# Side-chain preferences of a minibinder against aminopeptidase N

The surface that the binder covered on its target, aminopeptidase N from Saccharospirillaceae, was formed by helices and their adjoining loops and presented a mixture of aromatic, aliphatic and charged side chains. The target sequence used may represent a single domain of the protein.

Target sequence: MKRDKQRVEGEQWSEEKLREYLDFNTYDGTDRDFHCLYRAYTRMNETTFAQFVELFKREGRNLNATNKEGQTLADLIRQHRQSQDYLNSLV

Starting design, a helical minibinder of 86 residues: SLEMLKRARRKLAYNIRRVERYLRTYSKNRLLAKEYLRNLRAEYAHVTKMIEKIGEISEEEIEKFVEDIELGLEDDPFLKEIPPLQ

A model of the two together, with the target as the first chain:
């Protein structure tokens, strides 16, 4: 089965697909809320990520979860030039 | 299949080496690069466990895992910014 990545500007994912990103397991003890946000960041464009964050908040998940070094996702991506729209979603 | 897991592991190994070289060479984006390395290494370890337990894991689970890994590696914004090993 072949699948295209999300590369098309304006492409929308179904809520069912977004919900798949709530349930990633960590393999090394990293906080699940942090990890799920990280995975969403690596797979979604800015528009889809904003939709995911709204779902994440509705599910009571923690946008300020940290990795083992005490860093939030916002902390990690702040240095990355293309991150501004993602950072706007993490408020 | 076992071949899918081995393919995914080879791609993970390649990208682990790319990020390791990046961290030895550059001072920018170090926090993000370290988090990428942590995740890639965690995924590598997990795929190794899946290979060791090949008879205990459904083909559907293998396909879903491999697909997620390979799609993430192909179009990752950070990985696109670092040079290839060649």
């Amino acid at each position: 089965m072949k699948r295209d990545k999300q590369r098309v500007e304006g492409e929308q994912w179904s809520e069912e697909k977004l919900r798949e990103y709530l349930d990633f397991n960590t393999y090394d003890g990293t906080d699940r809320d942090f990890h799920c946000l990280y995975r969403a960041y690596t797979r979604m464009n800015e528009t889809t990520f904003a939709q995911f964050v709204e779902l994440f908040k509705r599910e009571g998940r923690n946008l300020n979860a940290t990795n083992k070094e005490g860093q939030t996702l916002a902390d990690l991506i702040r240095q990355h030039r293309q991150s501004q729209d993602y950072l706007n979603s993490l408020v | 299949s076992l071949e899918m897991l081995k393919r995914a592991r080879r791609k993970l190994a390649y990208n682990i080496r790319r990020v390791e070289r990046y961290l030895r060479t550059y001072s920018k984006n170090r926090l993000l690069a370290k988090e990428y390395l942590r995740n890639l290494r965690a995924e590598y370890a997990h795929v190794t466990k899946m290979i060791e337990k090949i008879g205990e894991i459904s083909e559907e689970e293998i396909e879903k895992f491999v697909e997620d890994i390979e799609l993430g590696l192909e179009d990752d914004p950070f990985l696109k910014e670092i040079p290839p090993l060649q």

However plausible, the structures and binding effects described here were predicted rather than measured. Each variant introduced one mutation into the template, the best design up to that point, and was compared with it.

## The third helix and nearby loops

D75N, at the end of the binder's third helix, was strongly favored by the calculation. The aspartate had lain against target K5 and R7, forming a salt bridge with the latter, whereas the asparagine rested on target R43. Binder E43 also gained salt bridges to target R39 and R43, and binder L32 reached target I77. Removing the charge may have released the helix from the target's N-terminal segment, allowing a better fit elsewhere. This variant became the template.

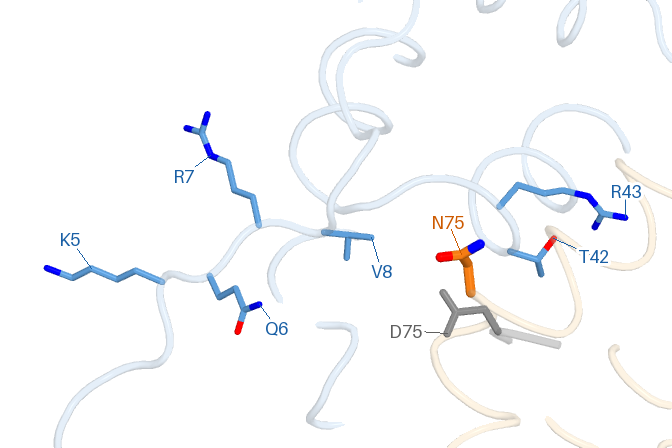
D75N with target K5, R7, T42 and R43, showing the old side chain in gray, the new one in orange and target residues in blue. Each close-up shows one of several predicted models, with close polar atoms joined by dashes; the text goes by what most predictions agree on, which may be fewer bonds.

Computed binding went down with N29K, in the loop before the binder's second helix. The asparagine had leaned on target H80, which the lysine only grazed, and binder F78 lost its contact with the same histidine. A long, charged side chain apparently fitted there less well than a compact amide.

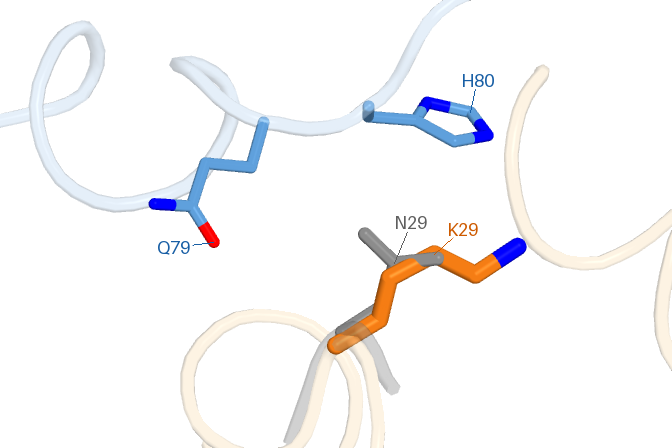
N29K beside target Q79 and H80.

L71E, in the third helix, was expected to reduce affinity. Leucine had nestled against target W13 and R43, but glutamate merely brushed T42 and R43, and binder D68 lost a hydrogen bond to target Y21. Despite the nearby arginine, the site seemed to reward nonpolar contact more than a complementary charge.

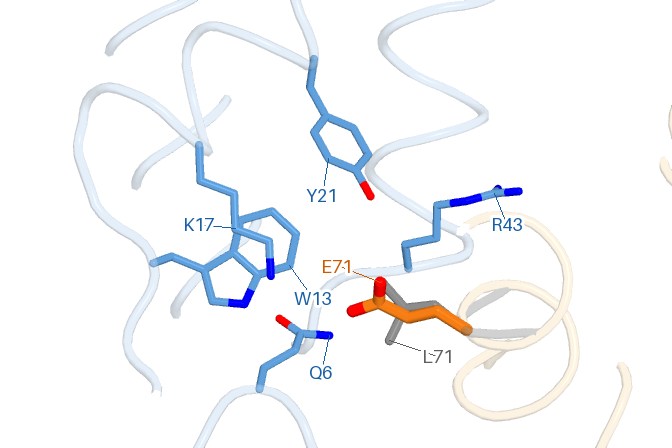
L71E among target W13, K17, Y21 and R43.

N75H left computed binding about the same and was not retained. Where asparagine had rested on target R43, histidine made only marginal contact with T42 and R43, and a salt bridge between binder R38 and target D28 disappeared. This tolerance suggested that losing the aspartate had mattered more than gaining asparagine in particular.

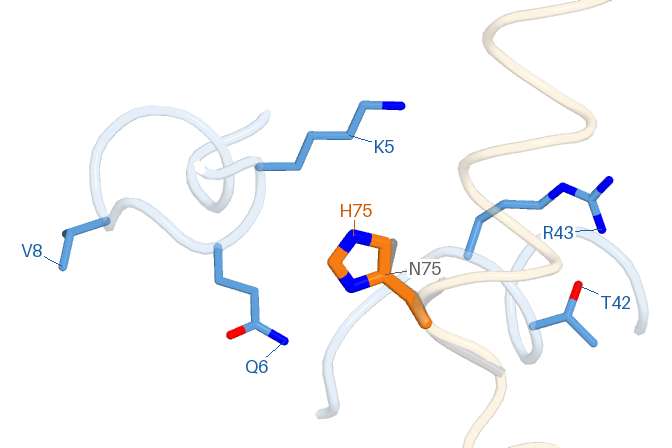
N75H near target K5, V8, T42 and R43.

D76N, in the loop after the third helix, was expected to help and was carried forward. Both residues lay against target T42 and formed a backbone-to-backbone hydrogen bond with it. The visible difference was next door, where binder N75 gained a hydrogen bond to the backbone of target R43. That bond, or the lower cost of shielding a neutral amide from water, may have contributed.

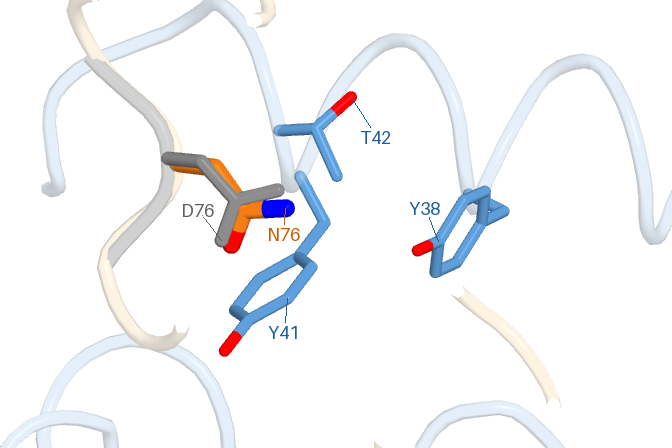
D76N with target Y38, Y41 and T42.

## Polar contacts of the second helix and the loop at target T42

The calculation was indifferent to R38S, in the second helix, and the template kept its arginine. In this comparison the arginine only skimmed target N67 and E69, and the serine scarcely reached target D28, so there was apparently little to lose.

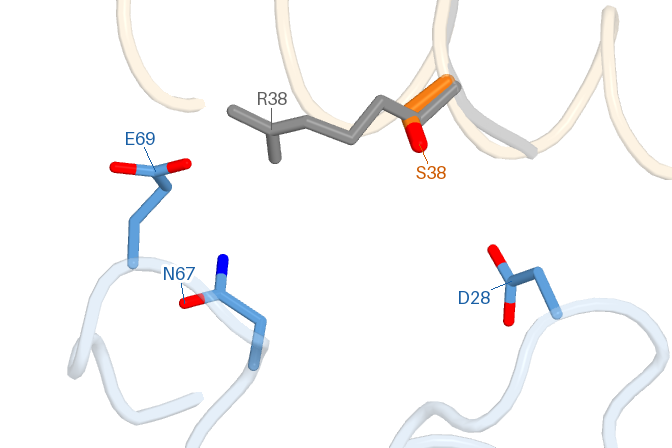
R38S near target D28, N67 and E69.

N76P was expected to hurt binding. Proline kept no stable contact with the target, giving up both the packing and the backbone hydrogen bond at T42, and the binder shifted position. Binder L31 moved from target Q71 to L76, binder L32 exchanged contact with target I77 for a backbone hydrogen bond to Y38, and binder N39 left target Y38. Proline lacks an amide hydrogen and restricts the backbone, and either property could have disrupted a pairing that aspartate and asparagine both supported.

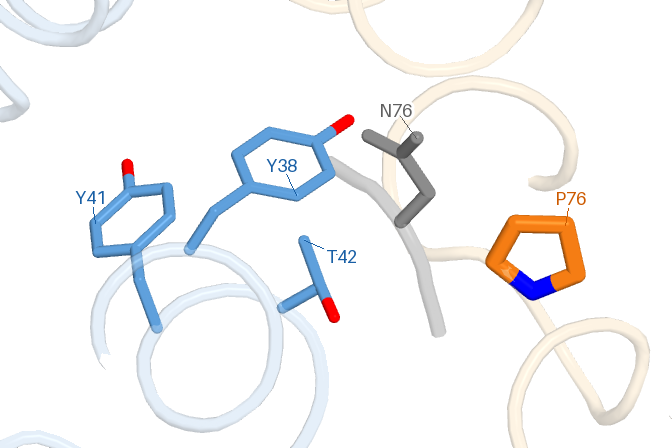
N76P alongside target Y38, Y41 and T42.

## The target-facing side of the second helix

L32E produced no appreciable change in computed binding, so leucine stayed. It had been seated against target L76, I77 and H80, whereas glutamate lay against Y41 and H80 and hydrogen-bonded to both. Binder L31 also picked up target L76. The new interactions plausibly offset the lost hydrophobic contact.

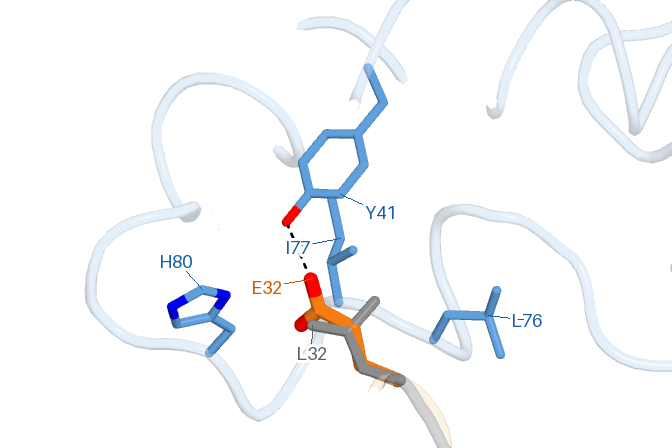
L32E with target Y41, L76, I77 and H80.

At the same position, L32Y was strongly disfavored by the calculation. Tyrosine preserved the contacts with target L76 and I77 and added Y38 and Y41, but lost H80. Reaching additional residues evidently did not amount to a better fit, and the rigid ring may have been too bulky for the site.

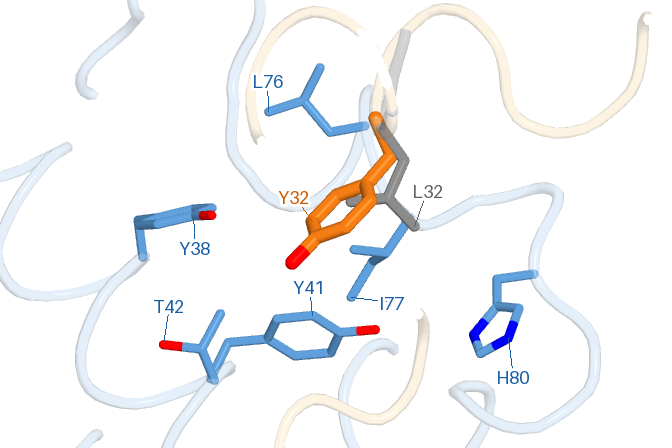
L32Y among target Y38, Y41, L76, I77 and H80.

Computed binding went up with Y36V, which entered the template. Tyrosine and valine each made only glancing contact with target Y38, and binder N75 lost its hydrogen bond to the backbone of target R43, suggesting that this bond was dispensable. The contacts did not explain the gain.

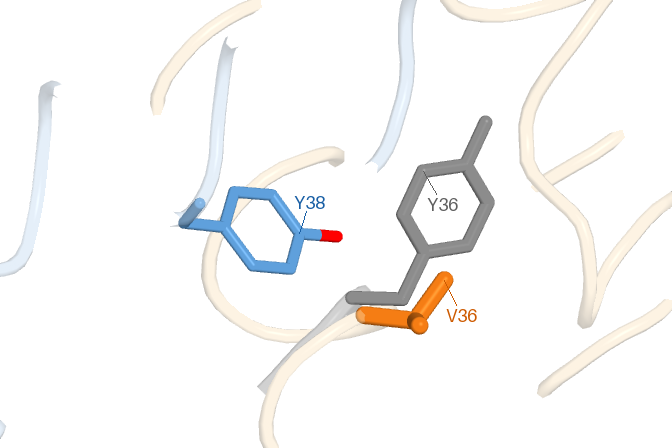
Y36V next to target Y38.

L31H was expected neither to help nor to hurt, and was not adopted. Histidine maintained leucine's contact with target Q71 and added a hydrogen bond to it, while binder R38 lost the salt bridge to target D28 and the hydrogen bond to T30 that it made in this template. These changes may have cancelled, or each may have mattered little.

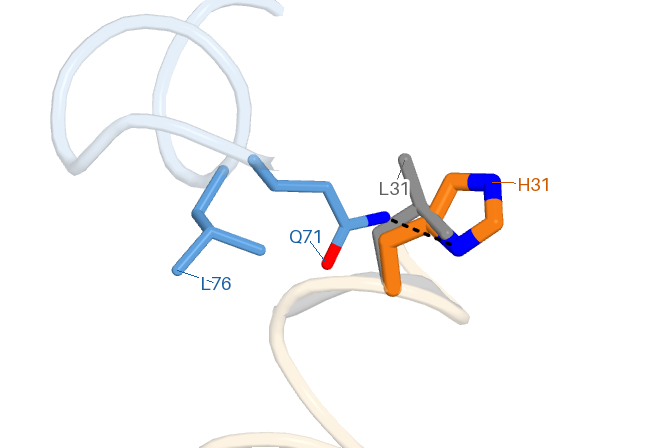
L31H beside target Q71 and L76.

Farther along the helix, H46L left predicted affinity essentially unchanged, and histidine was kept. Either side chain lay against target Y27, whose ring can accommodate aromatic and aliphatic partners alike. Binder A42 and E43 gained contacts with that tyrosine, including a hydrogen bond from E43, without evident benefit.

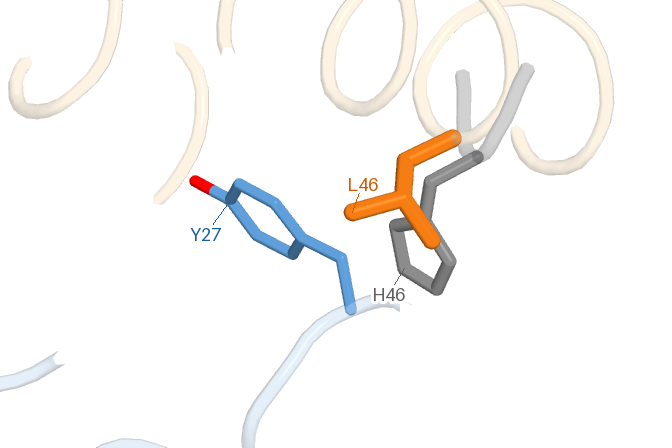
H46L with target Y27.

## Acidic positions on the fourth and third helices

E81D, in the fourth helix, was neutral in the calculation. Although shorter, aspartate reproduced glutamate's packing and hydrogen bonds with target H80 and Q82, which probably explained their equivalence.

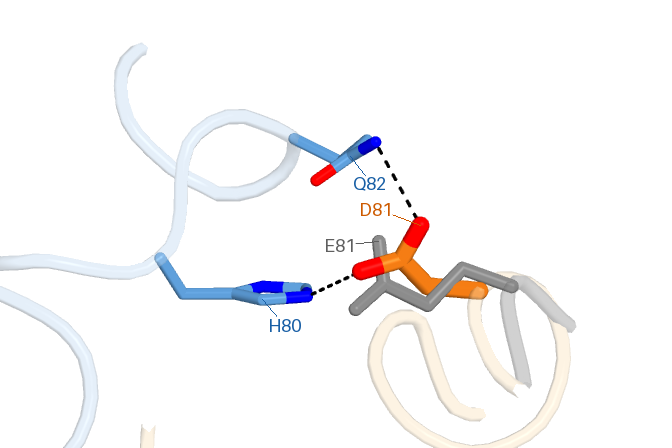
E81D with target H80 and Q82.

Computed binding also held steady with E81V. Valine could not make those side-chain hydrogen bonds and touched only target Q82. The bonds therefore seemed to contribute little, perhaps because water competed for them. The template retained E81.

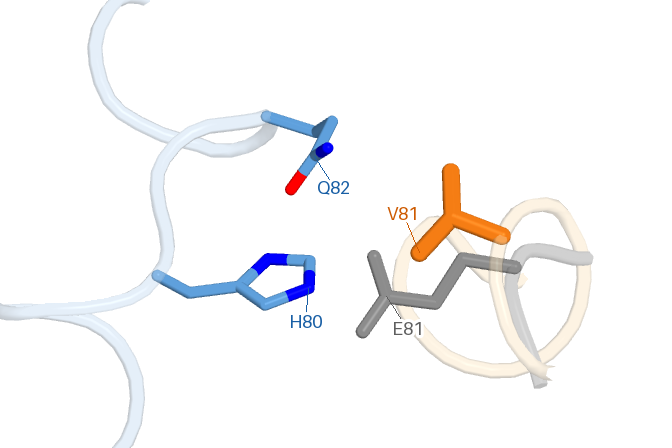
E81V beside target H80 and Q82.

D68G, in the third helix, had little effect on expected affinity and was not carried forward. Glycine forfeited the salt bridges to target R39 and R43 but kept the backbone hydrogen bond to R43. The aspartate's charge pairing apparently offered little net benefit, as is common for surface salt bridges.

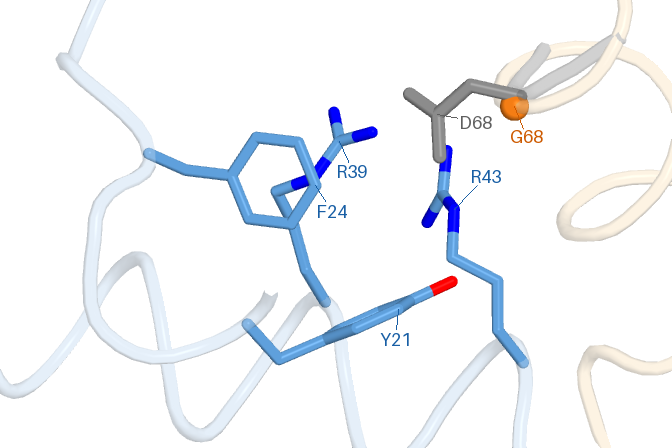
D68G near target Y21, F24, R39 and R43.

## The patch around target L76

L32M was expected to reduce affinity. Methionine kept leucine's contact with target L76 and reached Y41, but lost I77 and H80, while binder N29 also parted from target H80. Unlike glutamate, it supplied no hydrogen bonds in exchange, which may have accounted for the difference.

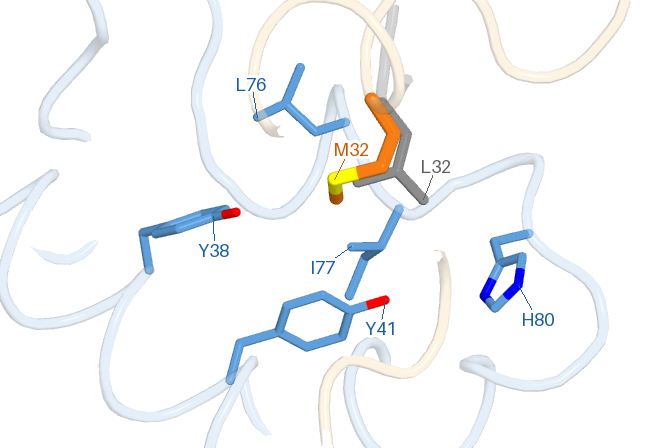
L32M among target Y38, Y41, L76, I77 and H80.

With L32F, computed binding went down sharply. Like tyrosine, phenylalanine met target Y38, Y41, L76 and I77 but not H80. Binder N29, P77 and E81 lost their packing against target H80, Y86 and Q82, respectively, although binder D68 gained a hydrogen bond to target Y21. The shared outcome implicated the aromatic ring rather than tyrosine's hydroxyl.

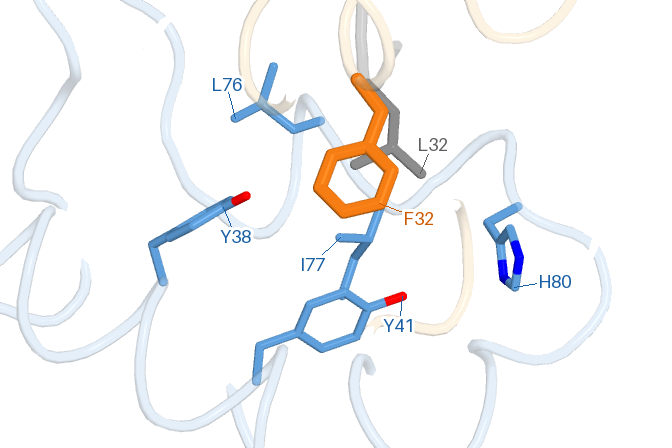
L32F with target Y38, Y41, L76, I77 and H80.

L31F was neither favored nor disfavored, and the template was unchanged. Phenylalanine rested against target Q71, as leucine and histidine had, suggesting that this position had room for a ring that its neighbor lacked.

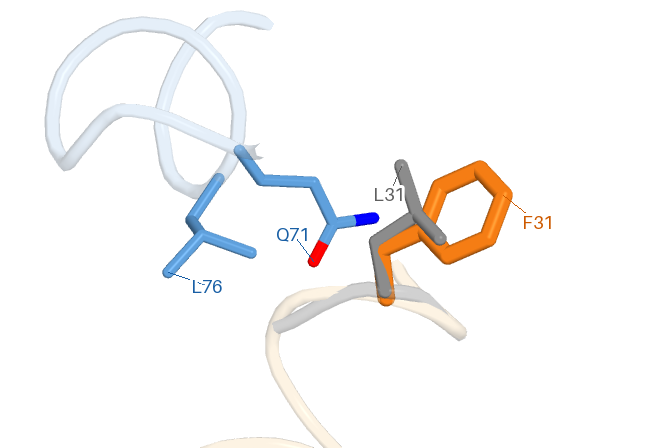
L31F near target Q71 and L76.

## The interface as a whole

The best design of the series combined Y36V, D75N and D76N. Its interface was predicted with confidence, and the calculation strongly favored it over the starting design.

Final sequence: SLEMLKRARRKLAYNIRRVERYLRTYSKNRLLAKEVLRNLRAEYAHVTKMIEKIGEISEEEIEKFVEDIELGLENNPFLKEIPPLQ

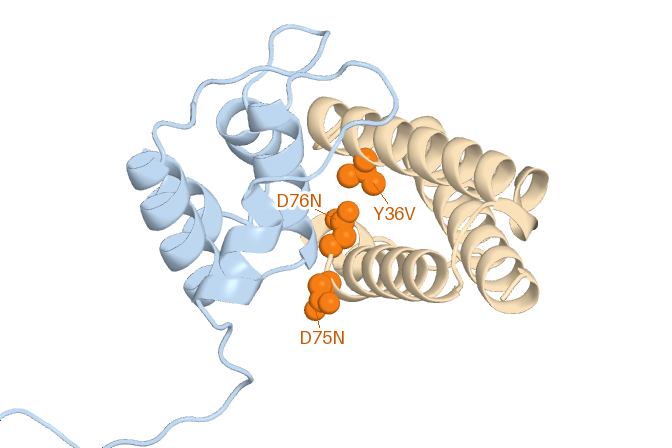
The whole final complex, with the target in pale blue, the binder in pale orange and the side chains that differ from the start as orange spheres.

Among the binder positions varied, the predicted interface depended chiefly on 29, 32, 71, 75 and 76. The predictions favored leucine at 32, against target L76, I77 and H80, with hydrogen-bonding glutamate a comparable alternative. They preferred leucine at 71, against target W13 and R43, and a compact asparagine at 29, beside target H80. Near target T42 and R43, they favored asparagine or histidine at binder position 75 and asparagine at 76, with its backbone free to pair with T42. Valine was preferred to tyrosine at binder position 36, for reasons that remained unclear.

Binder positions 31, 38, 46, 68 and 81 tolerated the substitutions tried, even where hydrogen bonds or salt bridges were lost. The predictions weighed most heavily against an aromatic ring at 32 and aspartate at 75, and also argued for avoiding methionine at 32, lysine at 29, glutamate at 71, and aspartate or proline at 76.